The binder in this study, a 118-residue nanobody, covered a largely helical face of the integrase/recombinase XerD from Clostridium, along with a neighboring loop. That surface was rich in lysine and arginine, with tyrosines scattered among them. All structures and binding outcomes here were computed, and none was checked by experiment.

Target sequence: MRKKLSMNKSNTMTFAMGFEEYIDNCKVRNLRSATIKRYKESINTIYKFIDSSTPLEELAKDTLDKFVINCKENLKINDVILHTYLRELKTLMYYFMRCDYIPTFKIQLTKVNKKPVETYTDG

Starting binder: QVKLEESGGGLVQAGGSLRLSCAASGSTSLIDSVGWFRQAPGKEREFVADIDWDDSSTYYADSVKGRFTIYRDNYKNTVYLQMNSLKPEDTAVYYCNAIVPYGDGEYWGQGTQVTVSS

Residues were numbered sequentially along each chain, without an antibody numbering scheme. In the starting model, the binder's CDR1 met target Lys90, Tyr94 and Lys106, its CDR2 reached from His83 to Thr110, and its CDR3 spread across Arg29, Tyr39, Arg87 and Tyr94. Each trial made one or more swaps in the best binder so far, called the reference.

Trial 1 combined D52P in CDR2 with N97M and E106I in CDR3, and the predicted outcome was a large loss of binding. Binder Asp52 had formed a salt bridge with target Lys106, while Asn97 had hydrogen-bonded to target Arg87, and Glu106 to target Tyr22 and Tyr39. The nonpolar replacements could not supply those bonds, a plausible reason why no reliable pose emerged.

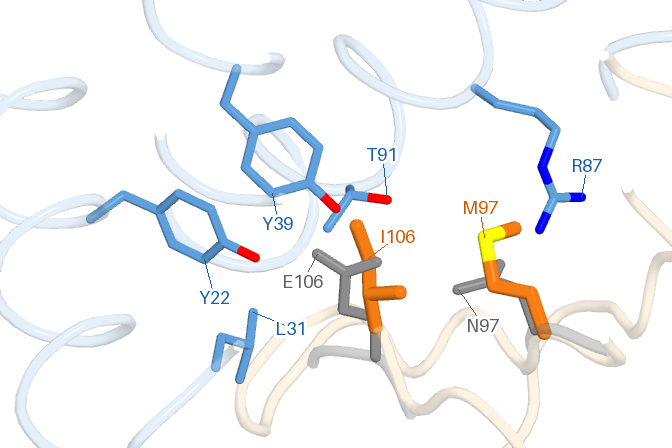
E106I and N97M overlaid on the reference pose near target Tyr22, Tyr39 and Arg87, with old side chains gray, new ones orange and target residues blue. Dashes in these pictures mark polar contacts in a single prediction; only those that persist from model to model count as bonds in the text.

Trial 2 made Y59S in CDR2, and its computed effect on binding was favorable. The binder's tyrosine had rested against target His83, whereas the serine lay against target Thr110. The smaller side chain may have let CDR2 settle more comfortably. This design became the reference.

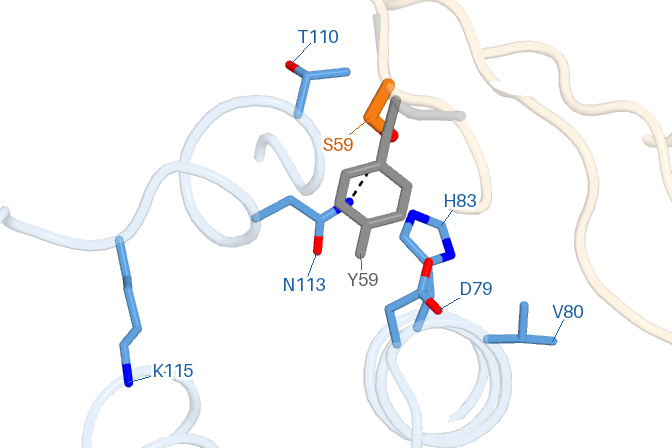
Y59S beside target His83 and Thr110.

Carrying N97F and I99M in CDR3, the binder of trial 3 formed a far weaker predicted interaction than the reference. Binder Asn97 had bonded to target Arg87, and Ile99 had nestled against target Arg87, Lys90 and Tyr94. The variant could not be placed with confidence. Losing a polar partner and reshaping a close fit were both possible causes.

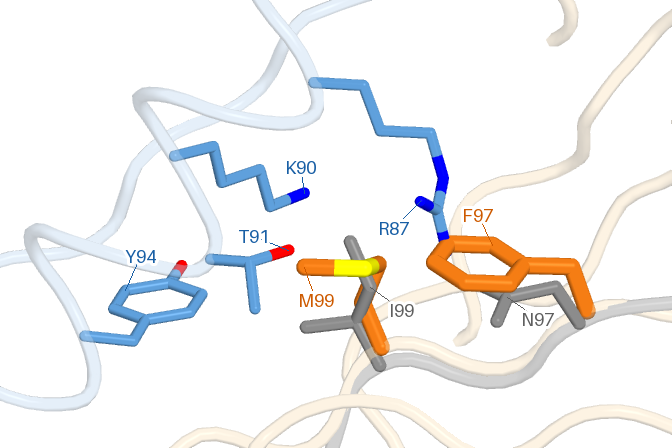
I99M and N97F overlaid on the reference pose near target Arg87, Lys90 and Tyr94.

In trial 4, the sequence containing D55P in CDR2 was predicted to bind much more loosely. Binder Asp55 had offered a hydrogen bond to target Gln108 and a salt bridge to Lys111, but proline merely leaned on Gln108. Binder Asp52 and Asp54 also lost their salt bridges to target Lys106, suggesting that the rigid ring disturbed the whole acidic loop. New contacts, including one from Asp52 to target Lys90, did not compensate.

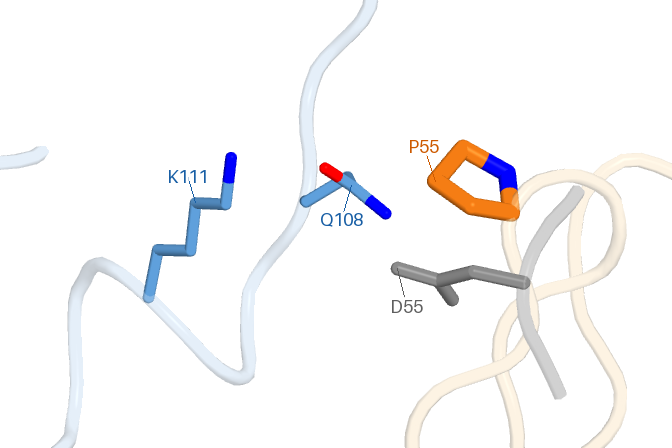
D55P beside target Gln108 and Lys111.

Following G103S in CDR3, the binder of trial 5 was expected to bind about as strongly as before. The glycine had only grazed target Arg98, and the serine made no lasting contact, so little was at stake. The reference stayed unchanged.

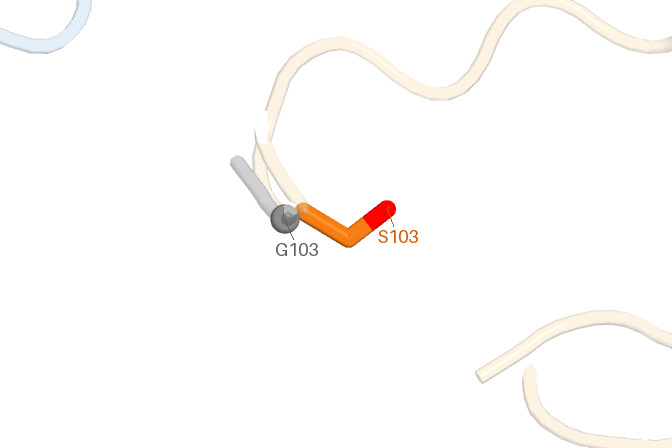
G103S, with no target residue close enough to be drawn.

With D32H in CDR1, S59G in CDR2 and G103R in CDR3, modelled binding in trial 6 came out far weaker, and no dependable pose was found. Binder Asp32 had paired with target Lys90 and Lys106 and hydrogen-bonded to Tyr94, while Ser59 had touched target Thr110. Removing an acid and adding an arginine probably suited this basic surface poorly, though the swaps were not tested separately.

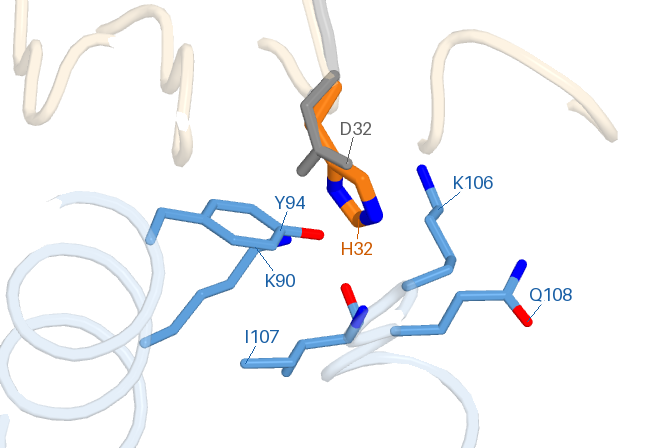
D32H overlaid on the reference pose near target Lys90, Tyr94 and Lys106.

Trial 7 made D52Y alone, and the outcome was a large predicted loss of binding. Binder Asp52 had held target Lys106 through a salt bridge and Gln108 through a hydrogen bond. With tyrosine, no credible pose remained, suggesting that the site needed the charge, the small size, or both.

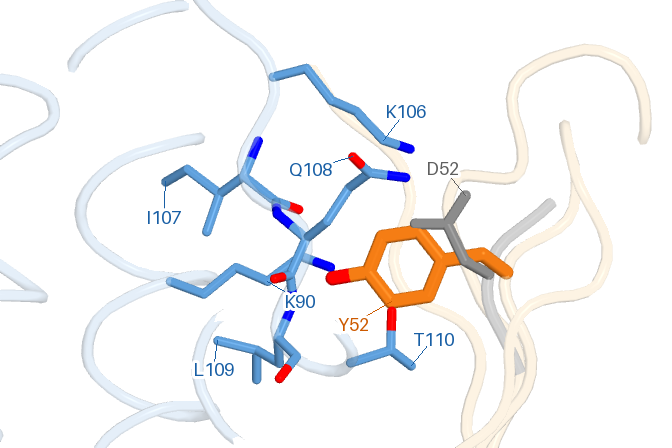
D52Y overlaid on the reference pose near target Lys106 and Gln108.

Trial 8 paired P101Q and G105E in CDR3, with a strongly unfavorable computed effect. Binder Pro101 had lain against target Tyr94, its backbone bonding to Arg98, which Gly105 barely reached. The variant's placement was uncertain. Glutamine may have been too polar for the tyrosine ring, or replacing the glycine may have strained the loop.

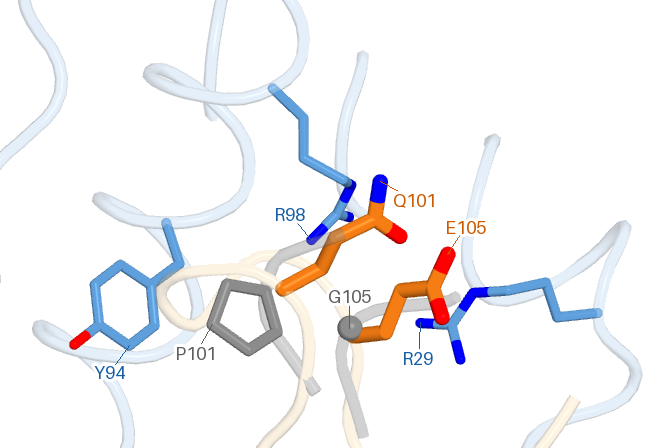
P101Q and G105E overlaid on the reference pose near target Arg29, Tyr94 and Arg98.

Carrying V100I, Y102W and D104Y in CDR3, the binder of trial 9 made a weaker predicted interaction than the reference. Binder position 100 contributed little before or after. The tryptophan gained packing against target Arg98, but the new tyrosine lost the backbone hydrogen bond that binder Asp104 had made to target Arg29. The pose shifted, drawing binder Ser33 off target Lys90 and Ile99 off Lys90 and Tyr94. Extra bulk at the edge apparently cost contacts at the center.

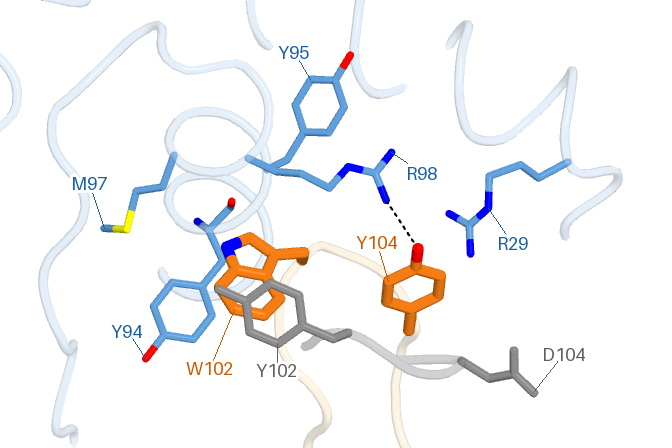
Y102W and D104Y near target Arg29 and Arg98, with the old binder overlaid on the new pose.

In trial 10, the sequence containing D32E, G103E and D104W was modelled as binding far more loosely, without a trustworthy pose. Glutamate kept the charge of binder Asp32, but its extra length may have spoiled the fit among target Lys90, Tyr94 and Lys106. Alternatively, tryptophan may have disrupted the contact with target Arg29, or glutamate may have been unwelcome at the once peripheral binder position 103.

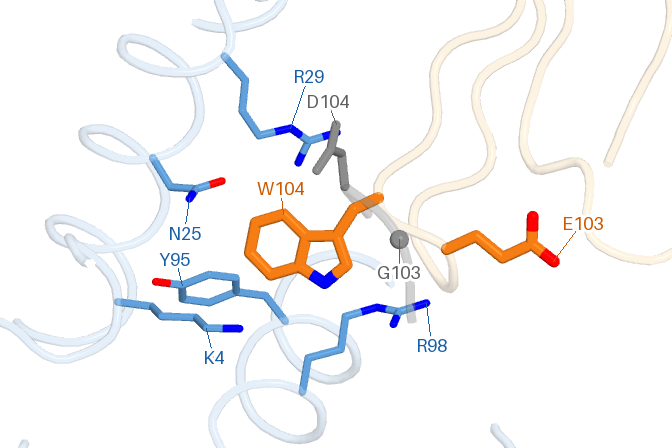
D104W and G103E near target Asn25, Arg29 and Arg98.

Following D52K, I99L and Y102D, the binder of trial 11 was predicted to bind much more weakly. Binder Asp52 had paired with target Lys106, so a lysine there would likely be repelled. Leucine also altered the shape that binder Ile99 had presented to target Arg87, Lys90 and Tyr94, while Tyr102 had only brushed the target. No convincing pose was available to distinguish these effects.

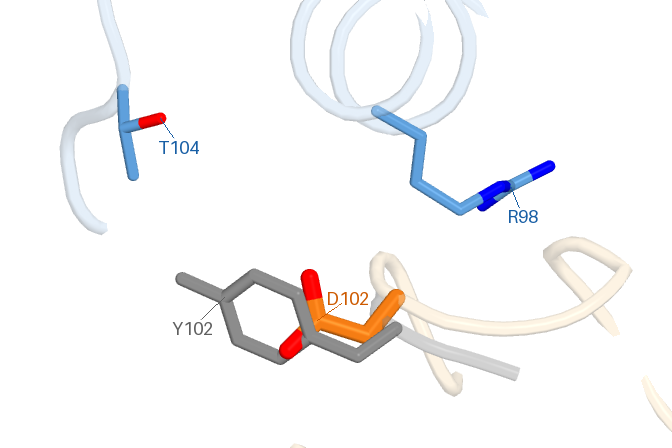
Y102D overlaid on the reference pose near target Arg98 and Thr104.

With P101M and G103S, computed binding in trial 12 came out stronger than for the reference. Methionine gave up the backbone bond to target Arg98 but kept the packing on Tyr94 and extended it to Lys106, while the serine only skimmed the surface. The pose shifted, and binder Asp54 took over from Asp52 in bonding to target Gln108. Since G103S alone had been neutral, the long, flexible methionine was the likelier source of the gain. Both swaps entered the reference.

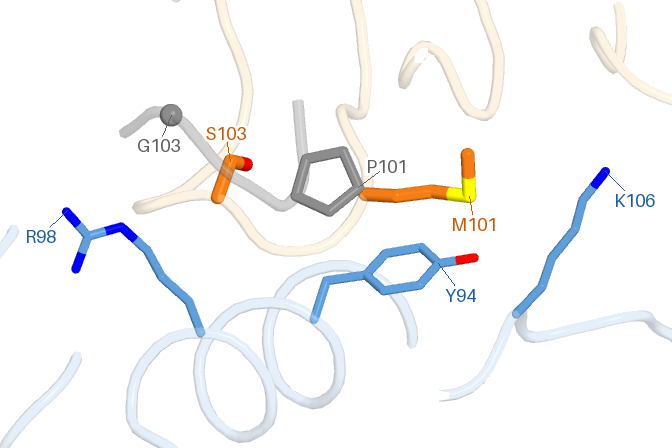
P101M and G103S near target Tyr94, Arg98 and Lys106.

Trial 13 combined S33D, D50T and Y102R, one in each CDR, and the outcome was a predicted gain in binding. Binder Ser33 had by then no stable contact, whereas Asp33 formed salt bridges with target Arg87 and Lys90. Binder Thr50 kept the packing on target His83 but gave up the aspartate's bonds to His83 and Arg87.

Binder Tyr102 had been lying against target Tyr94, Met97, Thr104 and Phe105. The arginine instead reached target Asp100, a rare acid on this face, and hydrogen-bonded to Thr104 and the backbone of Met97. The pose shifted again, restoring the bond from binder Asp52 to target Gln108. Better charge matching was a reasonable explanation, although no swap was isolated. All three were carried forward.

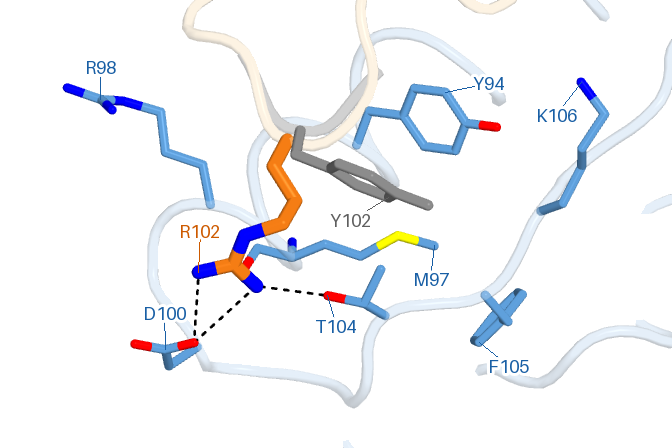
Y102R near target Met97, Arg98, Asp100 and Thr104.

Trial 14 made T50S and S57L in CDR2, and the modelled effect was strongly unfavorable. Lacking threonine's methyl group, binder Ser50 scarcely reached target His83. Binder Leu57 touched target Thr110 but could not hydrogen-bond as the serine had. Binder Ser59 also left Thr110, and framework Asp62 left target Asp79, so this flank seemed to have loosened.

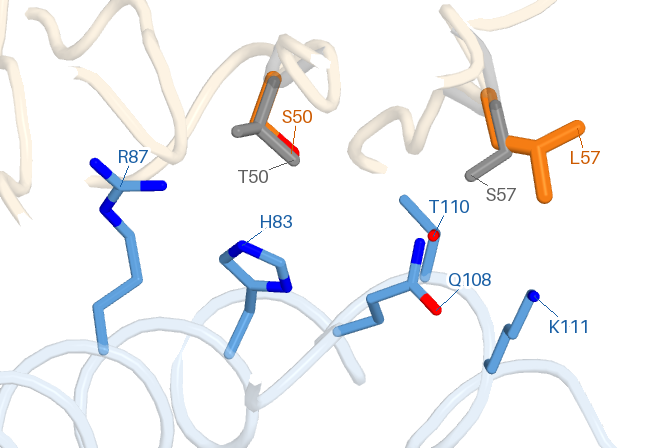
S57L and T50S near target His83, Arg87 and Thr110.

Carrying I99D, G105F and E106V, the binder of trial 15 formed a much weaker predicted interaction than the reference. Binder Asp99 gained a salt bridge to target Lys90 but lost isoleucine's packing on Arg87 and Tyr94. Binder Phe105 found target Arg29 and Leu31, while Val106 touched target Thr91 and forfeited the hydrogen bond to Tyr39. Binder Asn97 also released target Arg87. The new contacts apparently could not replace the old ones.

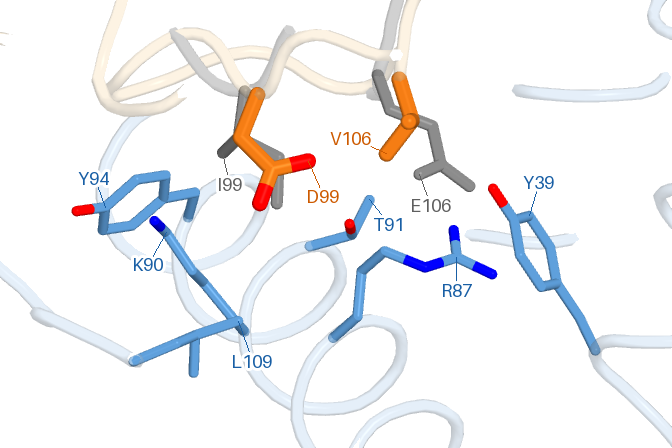
I99D and E106V near target Tyr39, Arg87, Lys90 and Tyr94.

The best design overall came from trial 13 and carried S33D, D50T, Y59S, P101M, Y102R and G103S. It had a confidently modelled interface and was predicted to bind far better than the start.

Final binder: QVKLEESGGGLVQAGGSLRLSCAASGSTSLIDDVGWFRQAPGKEREFVATIDWDDSSTSYADSVKGRFTIYRDNYKNTVYLQMNSLKPEDTAVYYCNAIVMRSDGEYWGQGTQVTVSS

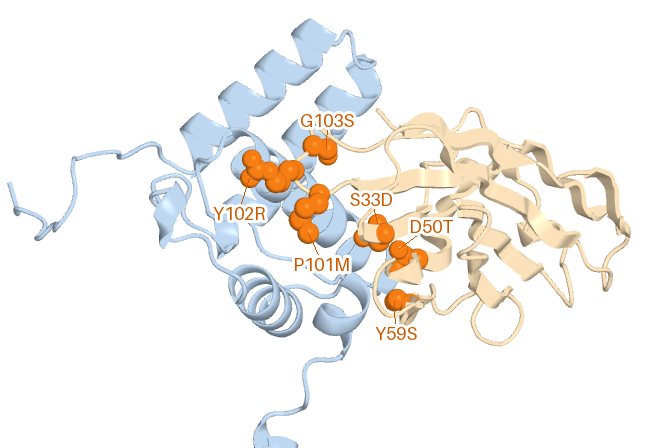
The final complex, with the target pale blue, the binder pale orange and side chains that differ from the start as orange spheres.

Taken together, the predictions favored short acids at binder positions 32, 33, 52, 54 and 55, facing target Arg87, Lys90, Lys106 and Lys111. They favored nonpolar Ile99 and Met101 against target Tyr94, and an arginine at binder position 102 within reach of target Asp100. Small hydroxyl-bearing residues suited binder positions 50, 57 and 59 along target His83 and Thr110, while binder Asn97, Asp104 and Glu106 supplied hydrogen bonds to target Arg87, Arg29 and Tyr39.

The clearest things to avoid, because they were tested singly, were tyrosine at binder position 52 and proline at 55. Less certainly, the predictions also disfavored aromatic bulk at 104, replacing Ile99, and trading hydrogen-bonding side chains for nonpolar ones.